The nanobody in this study covered a patch on a poly(rC)-binding protein-like protein made up of a short helix, a glycine-rich loop, a second exposed loop and the strand beside them. Neither structures nor outcomes were measured: each effect came from comparing computer-predicted interfaces.

Target sequence: MPVTLKLIVPASQCGSLIGKGGSKIKEIREITGASIQVASEMLPNSTERAVTLSGSADSITKSIYQICCVMLERRKIN

Starting nanobody: QVQLQESGGGLVQAGGSLRLSCAASGNTFGINIYGWYRQAPGKEREFVAAINRNDRTIYADSVKGRFTISRDNAKNTVYLQMNSLKPEDTAVYYCASLDDDYWGQGTQVTVSS

Here is the predicted structure of the unmutated complex.
């Protein structure tokens, strides 16, 4: 049964999640099988954007892991 | 395939004003959010301001009321107007595309007392 989960992610990390030319998010979709959508606008009065994950529990779990890896790598580099 | 180039940095006295520009080139059609970030020596890069495609803006509390982000879509250029500058605003200022992780090389702003 499909499950939907929304994450609130800083805009700069959304850029890293999407990657140059969409390359990172495409990779994550392929690895995990999850549907991943990054909102085109920041949330009201916020520097954060919504990231919507949909799929099986397994696909979502895998996608969360990959997203965390991107966020940790970004923090270390910056 | 997006290039971002900042300009307009320099030395200014406290209380002064400075306007930064960020020229975007390449395939910019997919960019919804531009941001300005800054990094002082020995500190982490911090958020300054961002502007959505629909011109909604957000500011860090430390610059709210003093800085204004804007853009000119015809010129593919984003601006940061910095007024009432303080020595703690001294940093390298970076322009970023927050949809695909492109960053400029940065422009130095130095505010002397």
């Amino acid at each position: 049964m499909p499950v939907t989960l929304k994450l609130i992610v800083p805009a700069s990390q959304c850029g890293s999640l999407i990657g140059k030319g969409g390359s990172k998010i495409k990779e994550i979709r392929e690895i995990t099988g999850a549907s991943i959508q990054v909102a085109s606008e920041m949330l009201p009065n916020s520097t954060e954007r919504a990231v919507t994950l949909s799929g099986s529990a397994d696909s979502i779990t895998k996608s969360i892991y990959q997203i965390c890896c991107v966020m940790l790598e970004r923090r270390k580099i910056n | 395939q997006v290039q971002l180039q900042e300009s307009g940095g320099g030395l200014v006295q406290a209380g002064g004003s400075l306007r930064l520009s960020c020229a975007a080139s390449g395939n910019t059609f997919g960019i919804n959010i531009y941001g300005w970030y800054r990094q002082a020596p020995g500190k982490e890069r911090e958020f300054v301001a961002a502007i959505n495609r629909n011109d909604r803006t957000i500011y860090a509390d430390s610059v709210k009321g003093r800085f204004t982000i804007s853009r000119d879509n015809a010129k593919n250029t984003v601006y940061l107007q910095m007024n009432s500058l303080k020595p703690e605003d001294t940093a390298v200022y970076y322009c970023a595309s927050l949809d695909d992780d492109y960053w400029g090389q940065g422009t130095q702003v130095t505010v002397s007392s």

Numbering runs sequentially along each chain, with no antibody scheme. Every swap was made in the binder, on the best design so far, called the baseline.

Trial 1, N32Y/N52Y/D99Y, ranked far lower. N32 in CDR1 had rested on target S40, N52 in CDR2 had hydrogen-bonded to the backbone of target M42, and D99 in CDR3 had formed a salt bridge with target R49. Bulky rings may have crowded these polar sites, though the variant could not be placed reliably.

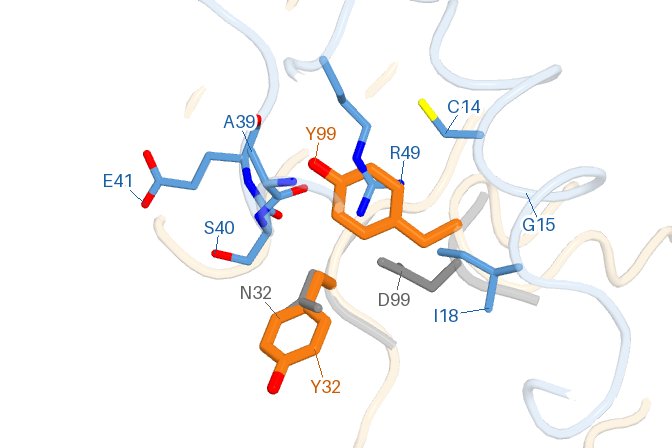
D99Y and N32Y overlaid on the baseline pose near target S40, E41 and R49, with old side chains gray, new ones orange and target residues blue. Only one of the repeated predictions is pictured each time, with dashes for its possible hydrogen bonds; the description keeps to bonds found in a majority of the models.

In trial 2, I33R/R56K was strongly disfavored by the calculation. I33 in CDR1 had lain against target E41, M42 and R49, while R56 in CDR2 paired with E41. Lysine kept that charge, but arginine at 33 may have been repelled by target R49. No dependable pose emerged to check this.

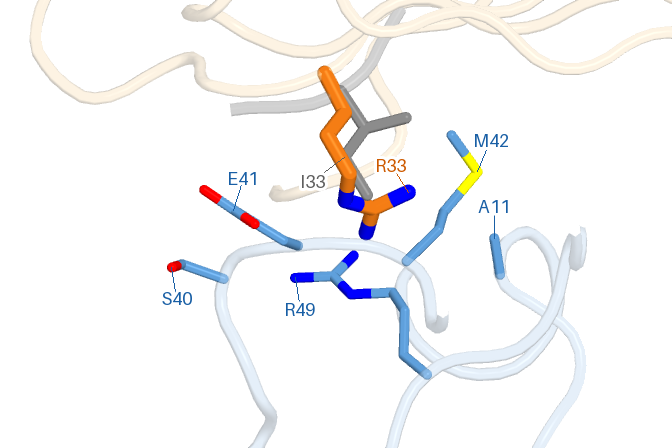
I33R overlaid on the baseline pose beside target E41, M42 and R49.

With N52I/D101G in trial 3, the modelled interface deteriorated sharply. Isoleucine could not reproduce the side-chain hydrogen bond of N52. Glycine removed the CDR3 aspartate that had touched target G15 and S16 and formed a salt bridge with R74. The binder's position became uncertain.

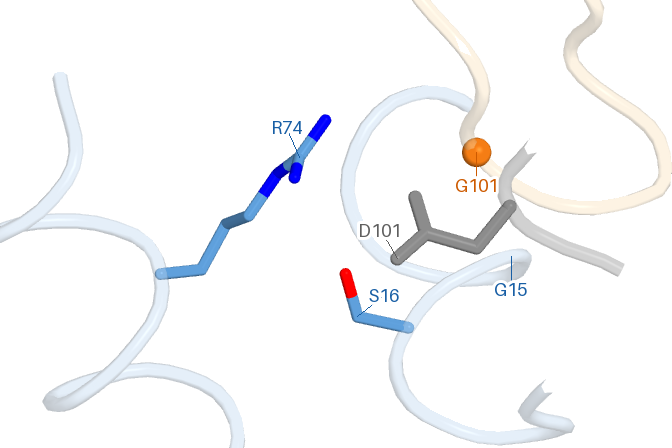
D101G with target G15, S16 and R74.

Trial 4 introduced N32T/R56I/Y102Q, and the predicted effect was strongly negative. The swaps shortened the side chain facing target S40, removed the charge paired with E41, and took away the CDR3 ring lying on K20. Without a trustworthy pose, their shares could not be separated.

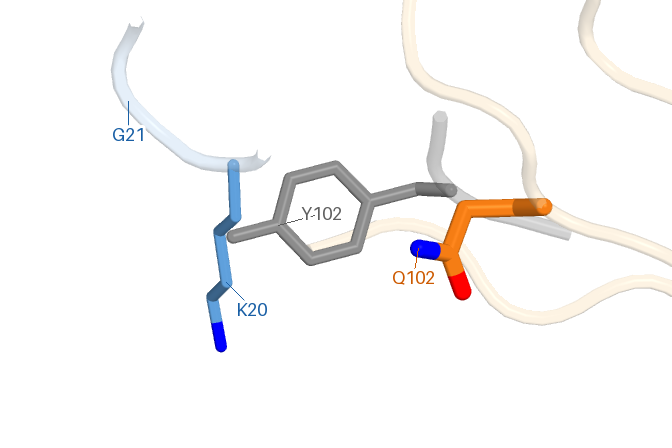
Y102Q next to target K20 and G21.

I58S/D100A, trial 5, also ranked much lower and left the docking unresolved. I58 in CDR2 had covered target M42, N45, S46 and T47, a job for which serine was probably too small and polar. D100 in CDR3 had bonded to target K20 backbone to backbone, which alanine could in principle still do.

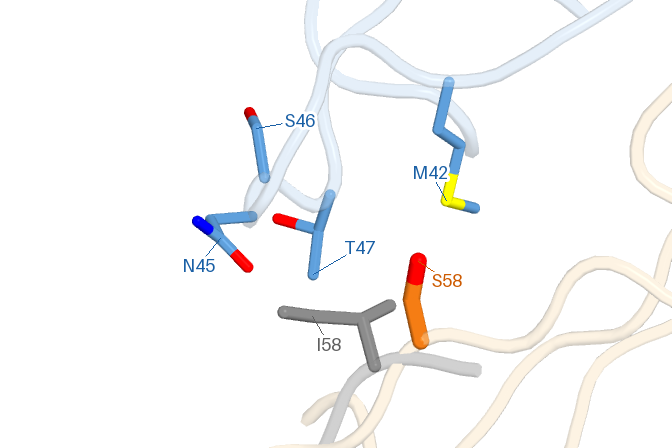
I58S facing target M42, N45, S46 and T47.

The calculation heavily disfavored R56D/D100T in trial 6. Aspartate at 56 turned a salt bridge with target E41 into a likely repulsion, and branched threonine may have altered the backbone meeting target K20. Both were inferences, since the model settled on no clear arrangement.

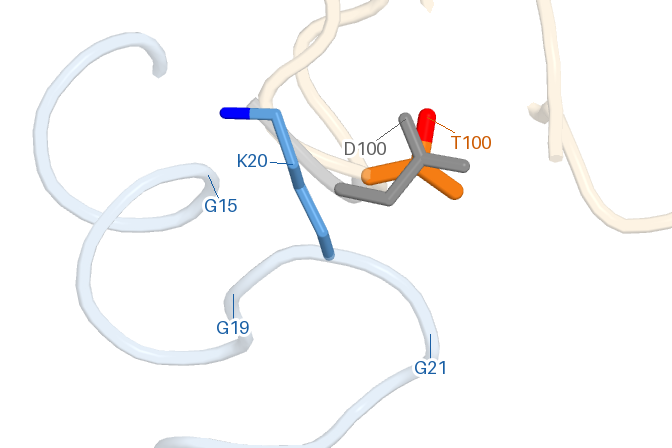
D100T overlaid on the baseline pose near target G19, K20 and G21.

Trial 7, R56S/L98W/D99M, had a large negative predicted effect. It removed the charges paired with target E41 and R49. It also put tryptophan where L98 in CDR3 had fitted against target A11 and S12, with backbone bonds to G15 and R49. Lost charge pairs or crowding could account for the poorly defined complex.

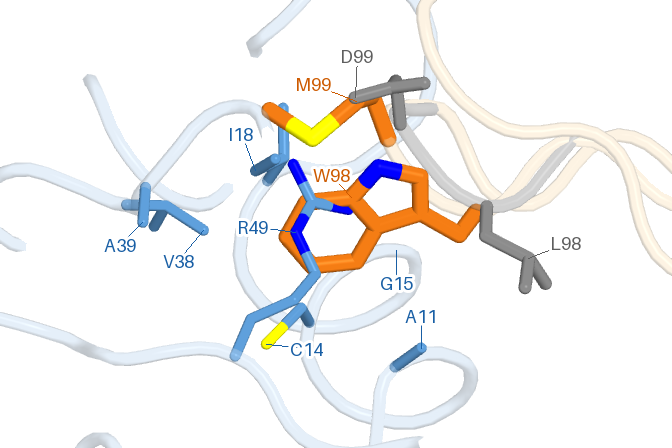
L98W and D99M overlaid on the baseline pose near target A11, G15, I18 and R49.

For A50Q/I58R/Y102F in trial 8, the modelled interface deteriorated greatly. A50 in CDR2 and I58 had both touched target M42, and longer, polar replacements probably suited that greasy side chain poorly. Phenylalanine kept a ring for target K20, but no credible pose showed whether it was used.

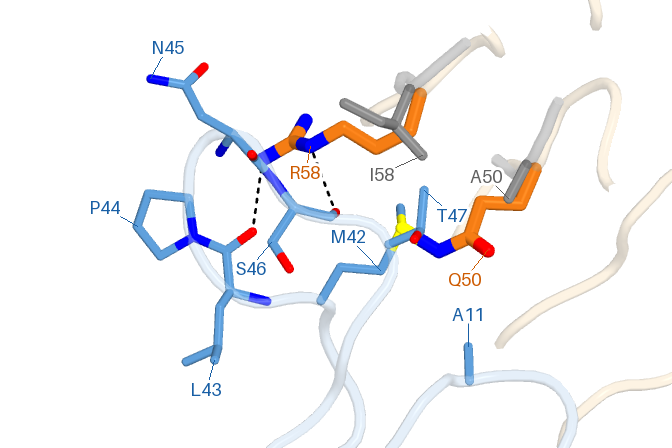
I58R and A50Q around target M42, N45 and T47.

Trial 9 tried N52M/I58M/Y102R and ranked far below the baseline. Flexible methionines replaced the hydrogen-bonding N52 and the branched I58 beside target M42, while arginine brought positive charge toward target K20. Any of these might explain why the placement was unreliable.

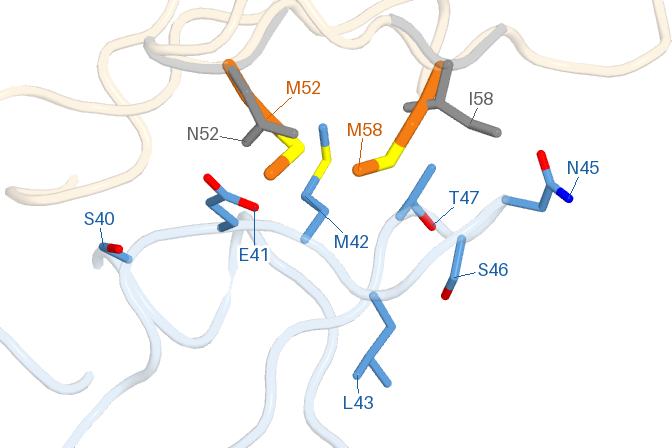
I58M and N52M overlaid on the baseline pose along target E41, M42 and T47.

N52I/D100Y/D101G was strongly disfavored in trial 10, again without a convincing pose. It repeated the swaps of trial 3 and added a ring at the position bonded to target K20. That addition did not rescue the pair.

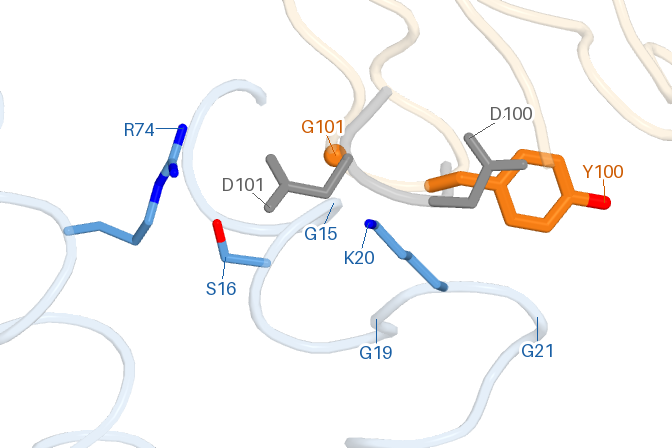
D100Y and D101G near target G15, K20 and R74.

In trial 11, I33L/A50P/I58V ranked higher. L33 kept touching target M42 and R49 but left E41. P50 reached target T47 as well as M42, and the smaller V58 retained only T47. Nearby, binder N32 gained hydrogen bonds to target E41 and the S40 backbone, and N52 switched its bond from M42 to E41. Bonds from binder N54 to E41 and from L98 to G15 disappeared. Compact nonpolar side chains may have let the loops settle differently, though no swap could be credited alone. All three entered the baseline.

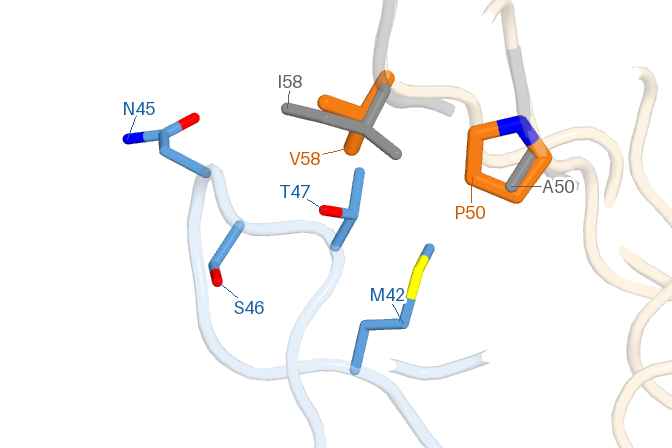
I58V and A50P against target M42, N45, S46 and T47.

The predicted effect of L33M/V58I/Y102T in trial 12 was negative. M33 added contact with target E41, and I58 with N45 and S46, but T102 hardly reached K20. Binder N32 and N52 lost their hydrogen bonds to the S40–E41 stretch. Extra packing apparently did not make up for those losses.

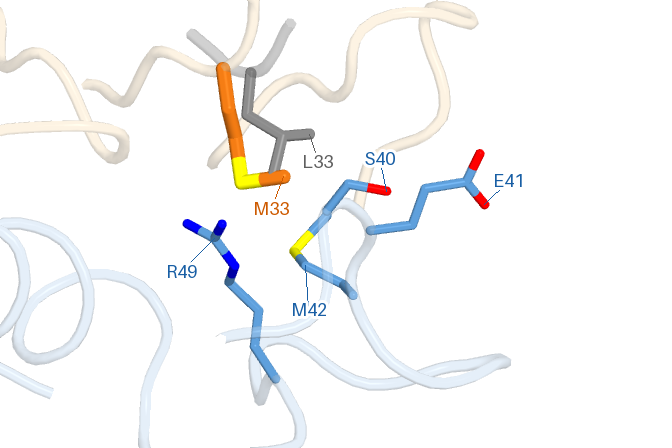
L33M beside target S40, E41, M42 and R49.

Trial 13, L33I/N52L/D99E, ranked much lower and yielded no dependable complex. It restored isoleucine beside target M42 and lengthened the acid paired with R49. Leucine at 52 could not hydrogen-bond to target E41, a plausible cost but not an isolated one.

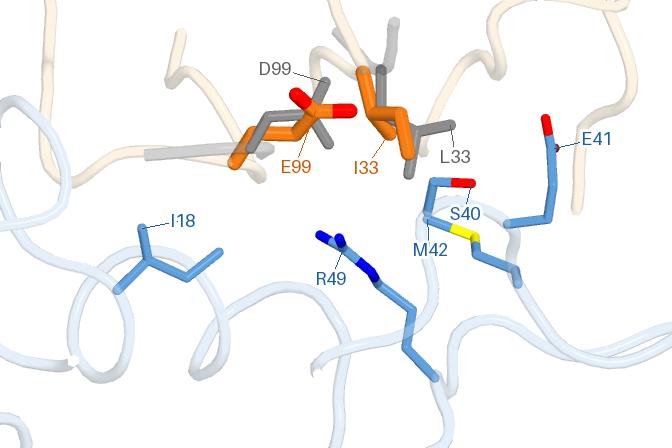
L33I and D99E near target E41, M42 and R49.

With L98Q/D101T in trial 14, the modelled interface deteriorated severely. L98 had been touching target S12, and D101 had been touching G15 and S16. Polar glutamine and short threonine may have covered this helix poorly, but the pose was too uncertain to tell.

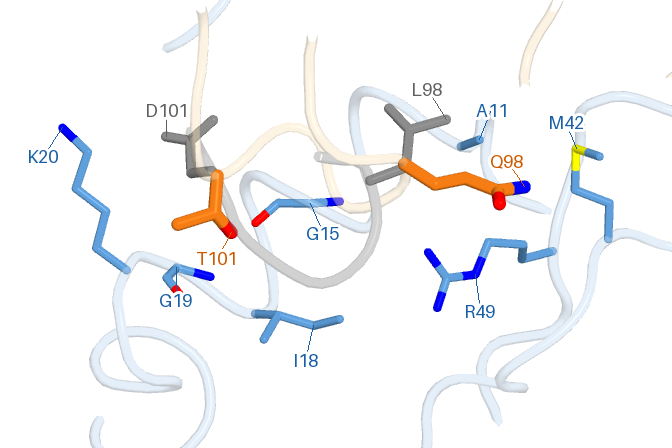
L98Q and D101T overlaid on the baseline pose near target A11, G15 and R49.

Trial 15, N32R/L33W/L98E, was strongly disfavored, with the docking left in doubt. Large side chains replaced N32, bonded to target S40 and E41, and L33, resting on M42 and R49. Crowding was plausible, as was a penalty for burying glutamate near target S12.

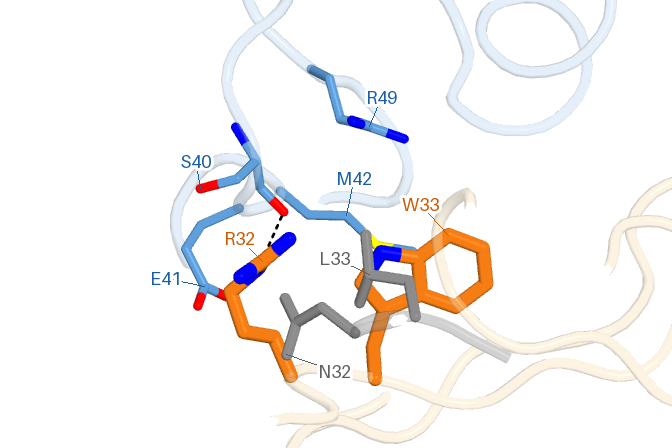
L33W and N32R facing target S40, E41, M42 and R49.

N32S/Y102E ranked lower in trial 16. E102 stayed against target K20 and gained a salt bridge to it, while binder D101 added a backbone bond to K20 and V58 touched N45. Serine at 32, however, only grazed target S40 and E41, apparently too short for the bonds asparagine had made. A new salt bridge did not guarantee a net gain.

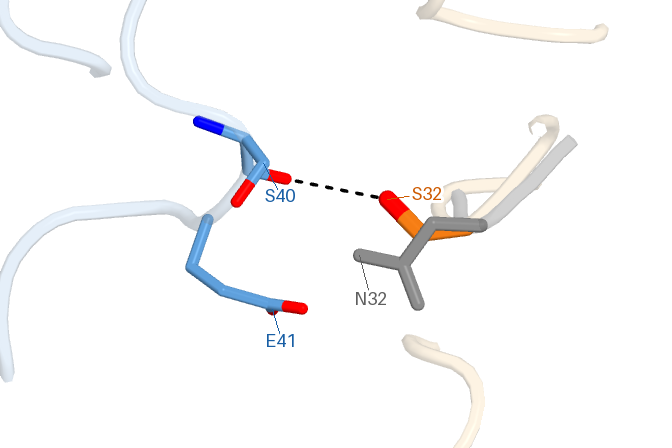
N32S opposite target S40 and E41.

Trial 17 made L98M/D101Y, and the modelled interface improved greatly. Y101 lay across target C14, G15 and I18 and hydrogen-bonded to R49. Glycine leaves a helix surface open, which probably suited a flat ring. M98 kept the backbone bond to R49 but left S12. In the binder's framework, Y37 traded contact with target S12 for a bond to the A11 backbone, and F47 gained A11 and S12, while L33 lost M42 and R49. The contacts pointed to tyrosine, but it was never tested alone. Both swaps joined the baseline.

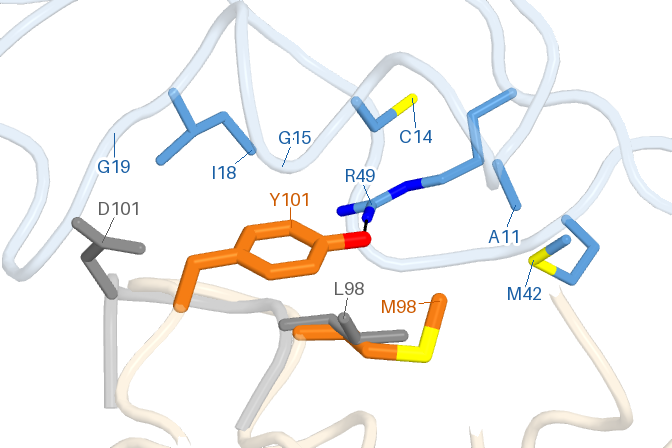
D101Y and L98M among target A11, C14, G15, I18 and R49, with the old binder overlaid on the new pose.

For R56E/Y101F in trial 18, the predicted effect was strongly negative. R56 no longer had a consistent partner, but glutamate there placed a like charge near target E41. F101 still covered target C14, G15 and I18, yet lacked the hydroxyl that bonded to R49. Repulsion, the missing bond or both could have been responsible.

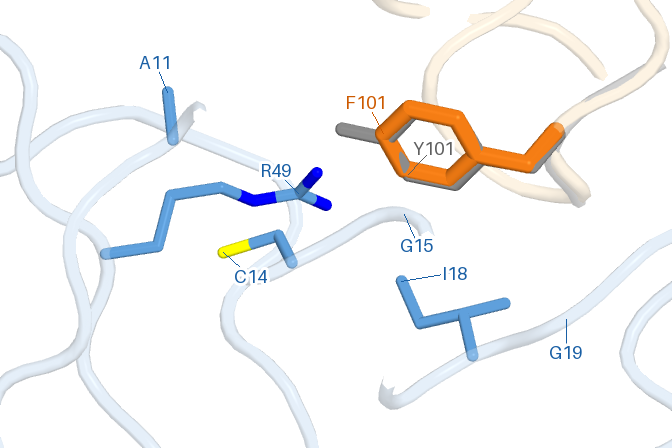
Y101F with target C14, G15, I18 and R49.

The best design was therefore that of trial 17, carrying I33L/A50P/I58V/L98M/D101Y. It ranked far above the start and had a confidently predicted interface.

Final sequence: QVQLQESGGGLVQAGGSLRLSCAASGNTFGINLYGWYRQAPGKEREFVAPINRNDRTVYADSVKGRFTISRDNAKNTVYLQMNSLKPEDTAVYYCASMDDYYWGQGTQVTVSS

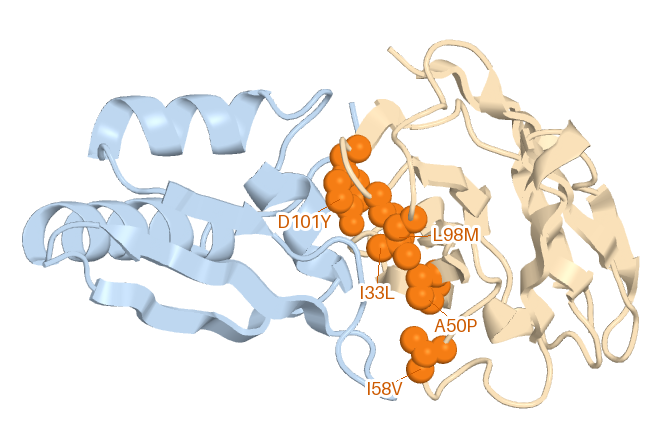
The whole final complex, with the target pale blue, the binder pale orange and the changed side chains as orange spheres.

Against this target, the predictions favored tyrosine at binder 101, with a ring for the helix at C14, G15 and I18 and a hydroxyl for R49. They favored asparagines at 32 and 52 to hydrogen-bond with target S40 and E41, and compact nonpolar residues at 50 and 58 against M42 and N45 to T47. Framework Y37 and F47 supplied aromatic cover around target A11. In CDR3, M98 bonded to target R49 and D100 to G21 and G22 through the backbone, D99 ended up bonded to S40, and the Y102 ring rested on K20 and G21.

The disfavored variants suggested avoiding an acid at binder 56 near target E41, nonpolar residues at 52, bulky or shortened ones at 32, and very large or charged ones at 33, 58 and 98. These swaps were all tested in combination, so each warning remained an inference from the predictions.